User: The target is a bacterial CBS domain-containing protein: MQIFNWITPNPTCVNPQDTLEKARELMTAGGFRRLPVVEGDKRLVGMISERDVRQHLGYLPQTRVNAAMASSPISIPQGETAEFAAKLMLQHKIGGLPVINEGRVVGIVTTTDLLKALLNVVQAAGDILKQ

The starting design is a 92-residue minibinder: NDILEKLNDERVLEFFIAMMLILSGIDDEELFEELKKFKKGVKKLFKKIVKELAENLKGMDEEEQIEFIVKYFKENYGISGKRYIKYLKELQ

Predicted complex (target, then binder):
Amino acid sequence: MQIFNWITPNPTCVNPQDTLEKARELMTAGGFRRLPVVEGDKRLVGMISERDVRQHLGYLPQTRVNAAMASSPISIPQGETAEFAAKLMLQHKIGGLPVINEGRVVGIVTTTDLLKALLNVVQAAGDILKQ
Amino acid sequence: NDILEKLNDERVLEFFIAMMLILSGIDDEELFEELKKFKKGVKKLFKKIVKELAENLKGMDEEEQIEFIVKYFKENYGISGKRYIKYLKELQ
């Protein structure tokens, strides 16, 4: 299964120089648990999560994203498969992957997105098994 | 046609194993690789789960389906890795 059918395209991103307060506001407003951190024309430089933000409660306006982010984020090329994405999430114990094309963020894929893919498989297979 | 082939597709079964472990809260790549060795058992488990879930998912919206399947795996398959291996061996 190709991941591009299950990604969130054009994801909300933050800049390394943004505050954690801004990152929290964007997460809350959009219901996101993680955001890609980008520079320039969406070049991936990090990943920031709700957990990273929580570690700096009380200091969010004073703390920049680059101080709290994962600076060597695990990413996945846009041509990859859902099974490869699930394996990476399992291997690295993470719930979301920035999807890249030539180093640029084009989407994000999460365990929730892959769960939707699983639901699709279950329903399609269920129809066949009832023949 | 393509769906019949997907029931026997090794990539679909591998995706199923990975998602099962993720939903069970088991972050264990070595267990993932070990479970892949029980292809007959995995296929049987996949078909069993599909039959149990497919009927219950009908009539639900996507949000309801997500909540249902997360609860289903947590309640029925939130077990240790050793028990997964034992269970799949018994299905072989």

How does it sit on the target?

Expert: All structures and binding outcomes here are computed predictions, not measurements. The binder's second helix lays Phe15, Met19 and Ile22 against the target helices carrying Ala86, Leu90 and Leu114, while its third helix meets target Lys87, Leu90 and Gln91. Its fifth helix covers target Leu115 and Leu119, and its first and fourth reach the stretch from target Val121 to Lys130. Each trial edits the best binder so far, called the reference.

User: Binder Phe15 touches target Met1, Ala82, Glu83, Ala86, Leu114, Ala117 and Leu118. Does Phe15→Trp improve binding, or is it a liability?

Expert: It's a predicted liability, so Phe15 stays. Tryptophan loses target Ala86 and Leu114, and some packing elsewhere goes too, despite a new hydrogen bond to target Gln123. The larger ring probably fits this pocket less well.

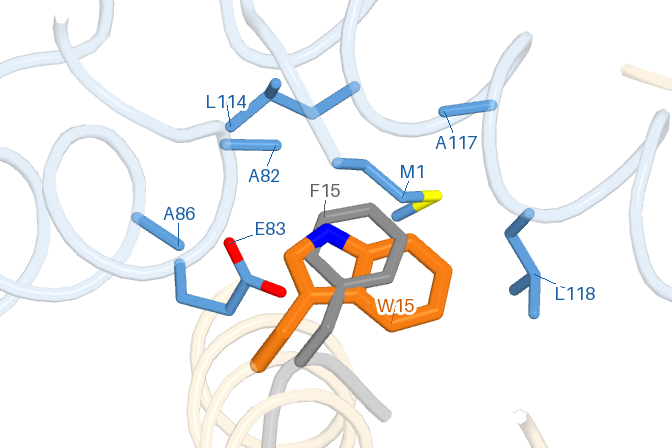
Phe15→Trp, with the old side chain gray, the new one orange, and target residues including Ala86, Leu114 and Leu118 blue. Dashes in these pictures mark polar contacts in a single prediction; a bond that most other predictions lack is treated as absent in the text.

User: Binder Ile66 rests on target Leu115 and Lys116. Does Ile66→Leu make this a weaker binder?

Expert: No, it's predicted to be stronger, and it becomes the reference. Leucine keeps the same partners, and binder Gln65 gains a hydrogen bond to target Gln123, though a salt bridge to target Lys116 and some packing disappear. Leucine's branching may suit the helix better, but the contacts alone don't explain the gain.

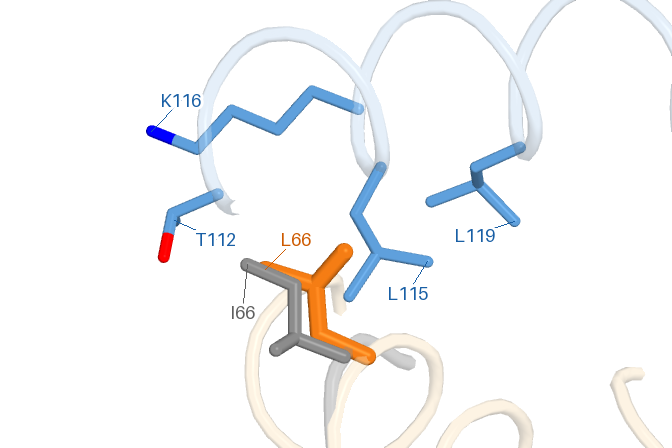
Ile66→Leu beside target Thr112, Leu115, Lys116 and Leu119.

User: Binder Ile3 now touches target Ile128, and binder Glu29 touches target Gln91. Is a variant with Ile3→Lys and Glu29→Phe expected to keep, gain or lose binding?

Expert: It's expected to gain binding, and both edits join the reference. Lys3 still meets target Ile128, while Phe29 covers target Leu90 as well as Gln91. Added hydrophobic packing may outweigh a lost salt bridge between binder Glu33 and target Lys87, but neither edit can be credited alone.

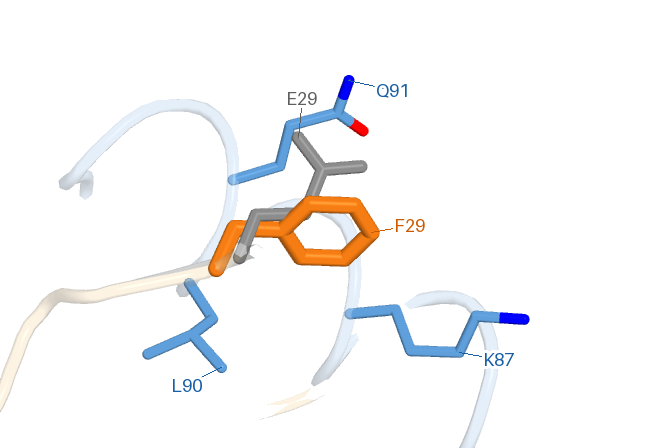
Glu29→Phe beside target Lys87, Leu90 and Gln91.

User: Binder Leu4 only grazes target Ile128. Would Leu4→Phe disrupt binding?

Expert: No, predicted binding looks undisturbed, and the reference stands. The ring lies against target Ile128 and Leu129, so extra contact near the target's chain end seems to add little.

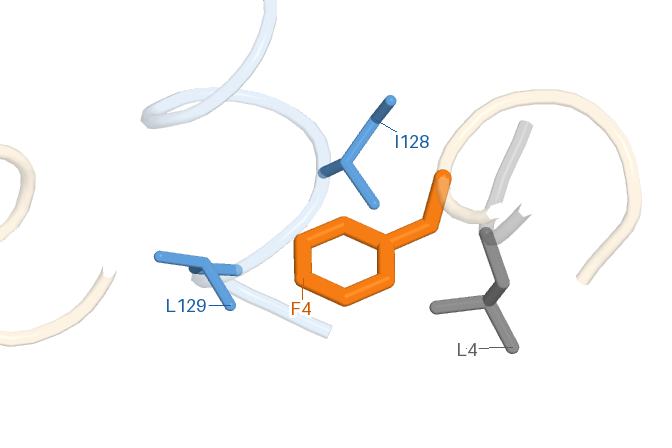
Leu4→Phe beside target Ile128 and Leu129.

User: Binder Arg11 leans on target Glu83. Does Arg11→Ser improve binding, or is it a liability?

Expert: Neither; it's predicted to be neutral, so Arg11 stays. Serine still touches target Glu83, which suggests that a positive charge isn't needed here.

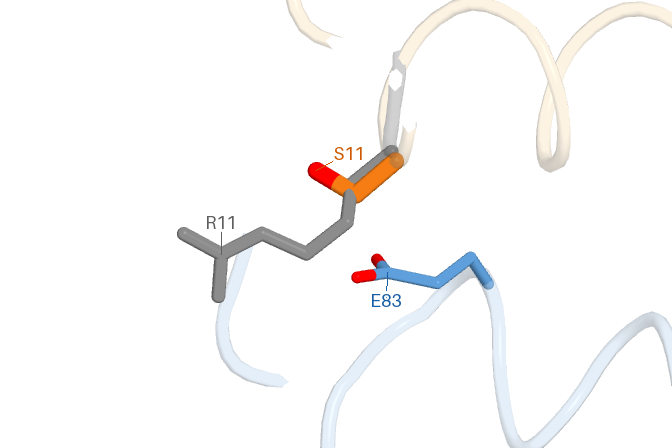
Arg11→Ser beside target Glu83.

User: Binder Phe15 fills its pocket, now also reaching target Val121, and binder Ala18 touches target Ala86. Do Phe15→Asn and Ala18→Ile weaken the binder?

Expert: Yes, it's predicted to be far weaker, and neither edit is kept. Asn15 only brushes the pocket and loses target Leu114, Ala117, Leu118 and Val121, while Ile18 reaches target Ala86, Lys87 and Leu90. A small polar side chain probably leaves the hydrophobic pocket unfilled, though the bulkier Ile18 may contribute.

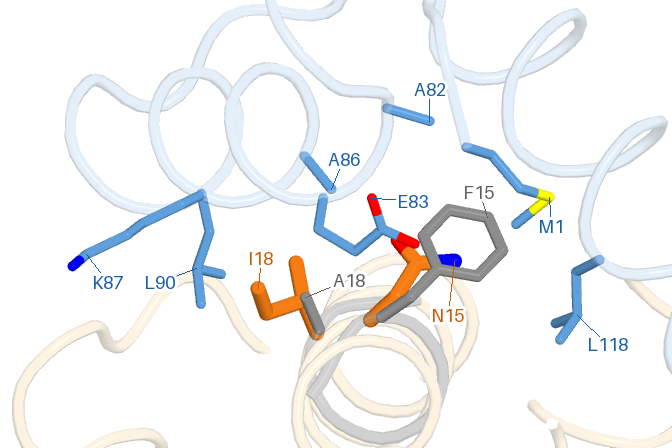
Phe15→Asn and Ala18→Ile with target residues including Ala82, Ala86, Leu90 and Leu118.

User: Binder Val42 has no lasting contact with the target. Should Val42→Leu keep, gain or lose binding?

Expert: It's expected to keep it, leaving the reference as it is. Leucine makes no stable contact either, which probably explains the result.

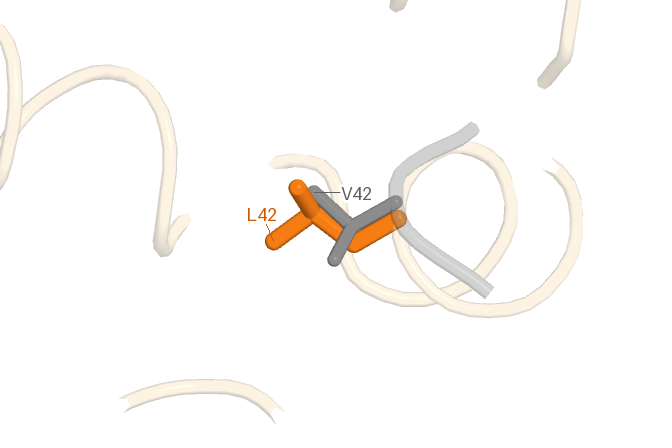
Val42→Leu, with no target residue near enough to draw.

User: Binder Met19 touches target Leu114, and binder Leu66 touches target Leu115, Lys116 and Leu119. Would Met19→Arg with Leu66→Arg disrupt binding?

Expert: Yes, predicted binding is severely disrupted, and both edits are dropped. The variant can't be placed reliably on the target, so its contacts are unknown. Burying charges against these leucines is a plausible cause, but either arginine or both could be responsible.

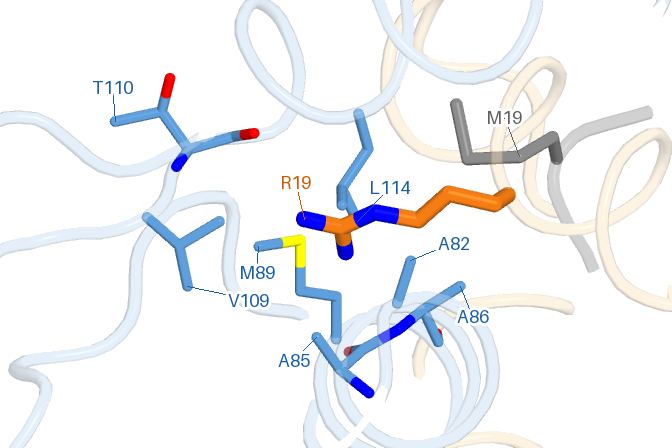
Met19→Arg, with the variant laid onto the earlier design's pose, near target residues including Ala86, Met89 and Leu114.

User: Binder Leu23 sits against target Leu115. Is Leu23→Thr an improvement or a liability?

Expert: Neither; it's modelled as neutral and isn't kept. Threonine scarcely reaches target Leu115, but binder Met19 picks up that contact and binder Ile22 meets target Thr111, which may compensate.

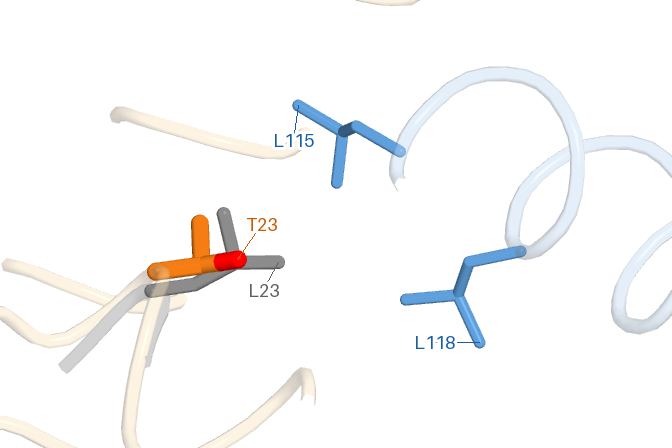
Leu23→Thr beside target Leu115 and Leu118.

User: Binder Leu7 touches target Ala125, Ile128 and Leu129, and binder Lys51 also meets that leucine. Do Leu7→Phe and Lys51→Leu make a weaker binder?

Expert: No, predicted binding is about unchanged, and the reference holds. Phe7 gains target Val121 and Ala124 but leaves Leu129, which binder Leu51 still touches. Binder Lys3 shifts to target Leu129 and hydrogen-bonds to the backbone of target Gln131. This looks like an even exchange of contacts.

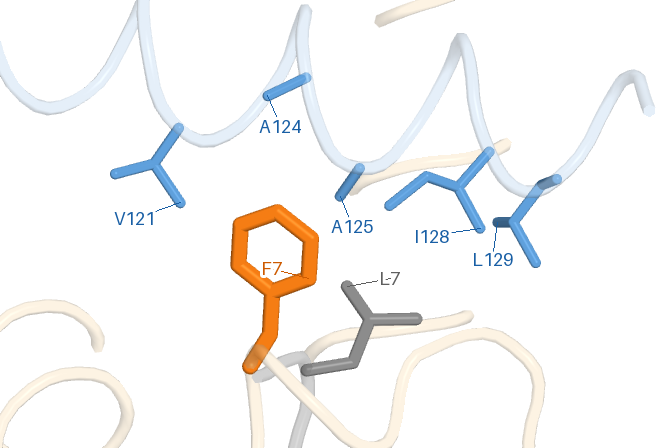
Leu7→Phe beside target Val121, Ala124, Ala125, Ile128 and Leu129.

User: Asp27, in a binder loop, touches target Lys93. Is Asp27→Gln expected to keep, gain or lose binding?

Expert: It's expected to keep it, and Asp27 stays. Glutamine still rests on target Lys93, so the negative charge appears to matter little.

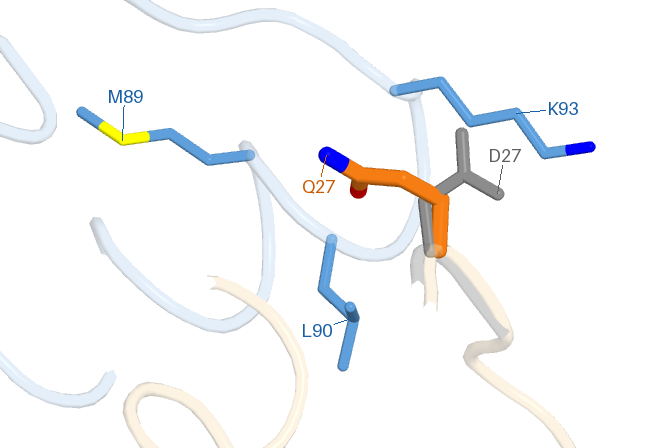
Asp27→Gln beside target Met89, Leu90 and Lys93.

User: Gly81 and Arg83, in the binder's sixth helix, make no consistent target contact. Would Gly81→Pro with Arg83→Glu disrupt binding?

Expert: No, modelled binding looks undisturbed, and the reference remains. Neither new residue engages the target, though binder Val70 gains contact with target Leu115. Even a proline and a charge reversal are tolerated, probably because they lie outside the interface.

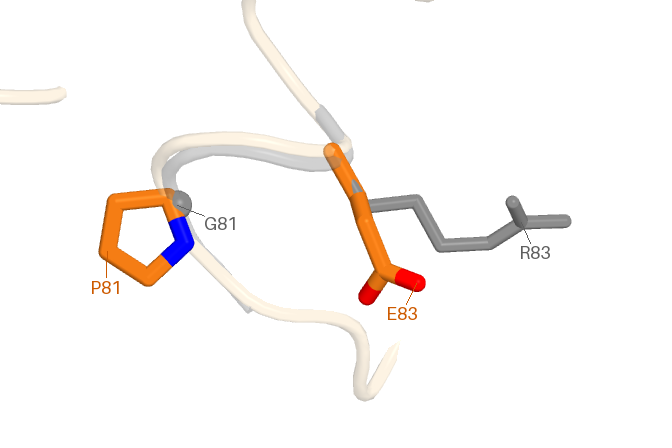
Gly81→Pro and Arg83→Glu, with no target residue near enough to draw.

User: Binder Leu7 meets target Ala125, Ile128 and Leu129, and binder Leu23 meets target Leu115. Does Leu7→Phe with Leu23→Glu improve binding, or is it a liability?

Expert: Neither; the pair is predicted to be neutral and isn't kept. Binder Phe7 and Lys3 rearrange as before, pointing to the ring as the cause of that shift. Glu23 still touches target Leu115, perhaps through its carbon stem while its charge faces water.

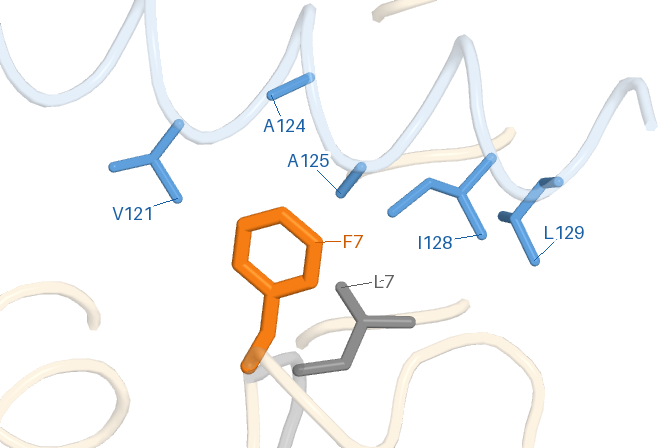
Leu7→Phe with target residues including Val121, Ala125 and Ile128.

User: Binder Leu23 rests on target Leu115, while binder Leu57 skims target Leu119 and Val122. Do Leu23→Glu and Leu57→Met weaken the binder?

Expert: No, computed binding is much the same, so the reference stands. Glu23 again holds target Leu115, and Met57 only skims the same partners as before. Both positions probably lie at the tolerant rim of the interface.

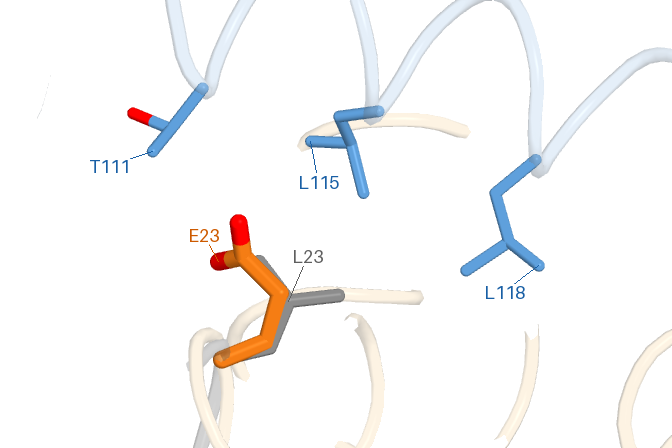
Leu23→Glu beside target Thr111, Leu115 and Leu118.

User: Binder Lys51 lies against target Leu129. Should Lys51→Gly keep, gain or lose binding?

Expert: It's predicted to keep it, and Lys51 stays. Glycine nearly loses target Leu129, while binder Val50 gains target Val122. Together with the earlier leucine variant, this suggests the side chain contributes little.

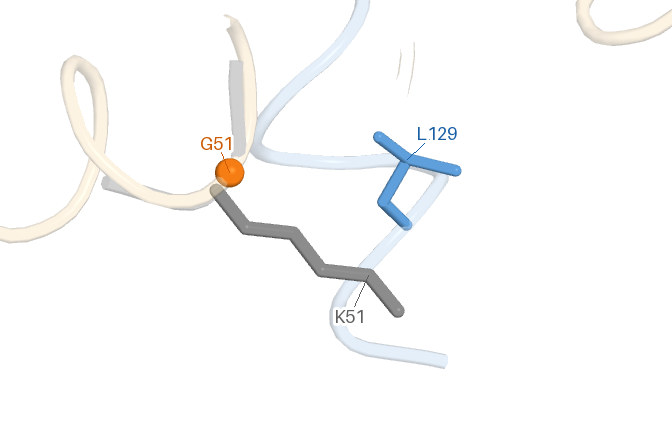
Lys51→Gly beside target Leu129.

User: Binder Phe15 occupies the pocket around target Ala86 and Leu118, and binder Lys47 touches target Leu129. Would Phe15→Asn with Lys47→Asn disrupt binding?

Expert: Yes, predicted binding falls sharply, and neither edit is kept. Asn15 retains only target Glu83, and Asn47 has no stable partner. Both variants with Asn15 fare far worse, so the missing ring is the likeliest cause, although neither isolates it.

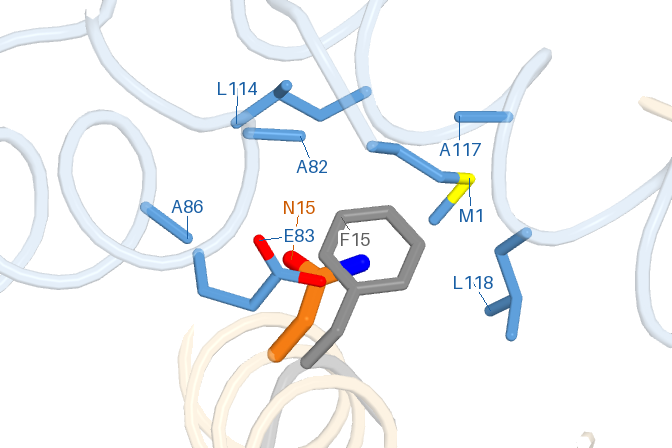
Phe15→Asn with target residues including Glu83, Ala86, Leu114 and Leu118.

User: Binder Ile69 touches target Leu115 and Leu119. Does Ile69→Val improve binding, or is it a liability?

Expert: Neither; it's predicted to be neutral, so Ile69 stays. Valine keeps target Leu115 but loses Leu119, and the hydrogen bond to target Gln123 goes. New packing by binder Met19, Val50 and Glu62 may offset this.

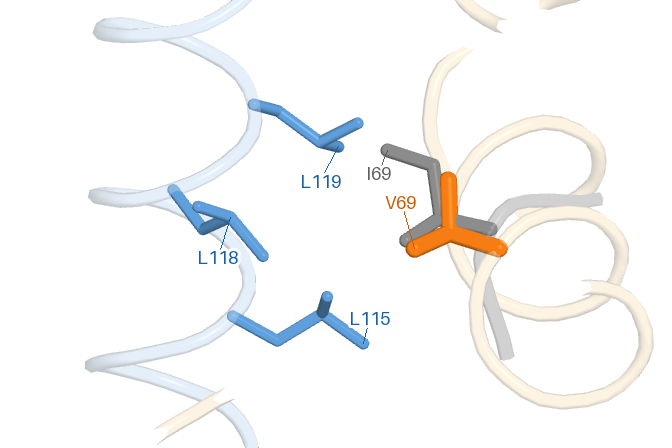
Ile69→Val beside target Leu115, Leu118 and Leu119.

User: Which design is best overall?

Expert: The one carrying Ile3→Lys, Glu29→Phe and Ile66→Leu. It's predicted to bind far better than the start, with a confidently modelled interface.

Its sequence is: NDKLEKLNDERVLEFFIAMMLILSGIDDFELFEELKKFKKGVKKLFKKIVKELAENLKGMDEEEQLEFIVKYFKENYGISGKRYIKYLKELQ

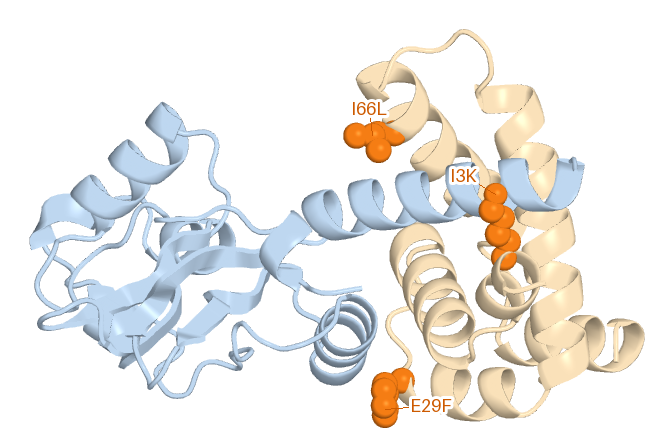
The whole final complex, with the target pale blue, the binder pale orange, and side chains that differ from the start as orange spheres.

User: What does this target want from a binder?

Expert: The predictions favor a hydrophobic face built around binder Phe15, in the pocket lined by target Ala82, Ala86, Leu114 and Leu118. They prefer leucine to isoleucine at binder position 66, against target Leu115, Lys116 and Leu119. They also favor binder Phe29 over target Leu90 together with binder Lys3, though their shares are unresolved. Binder Met19 covers target Leu114, and binder Ile22, Phe32, Phe46 and Val50 extend the nonpolar surface, although those last four are untested.

Binder positions 4, 7, 11, 23, 27, 51, 57 and 69 accept the substitutions tried without predicted gain, as do positions outside the interface. The predictions argue against replacing binder Phe15 with a larger ring or a small polar side chain, and against placing arginines together at binder positions 19 and 66, where nonpolar side chains appear to suit the target's leucines.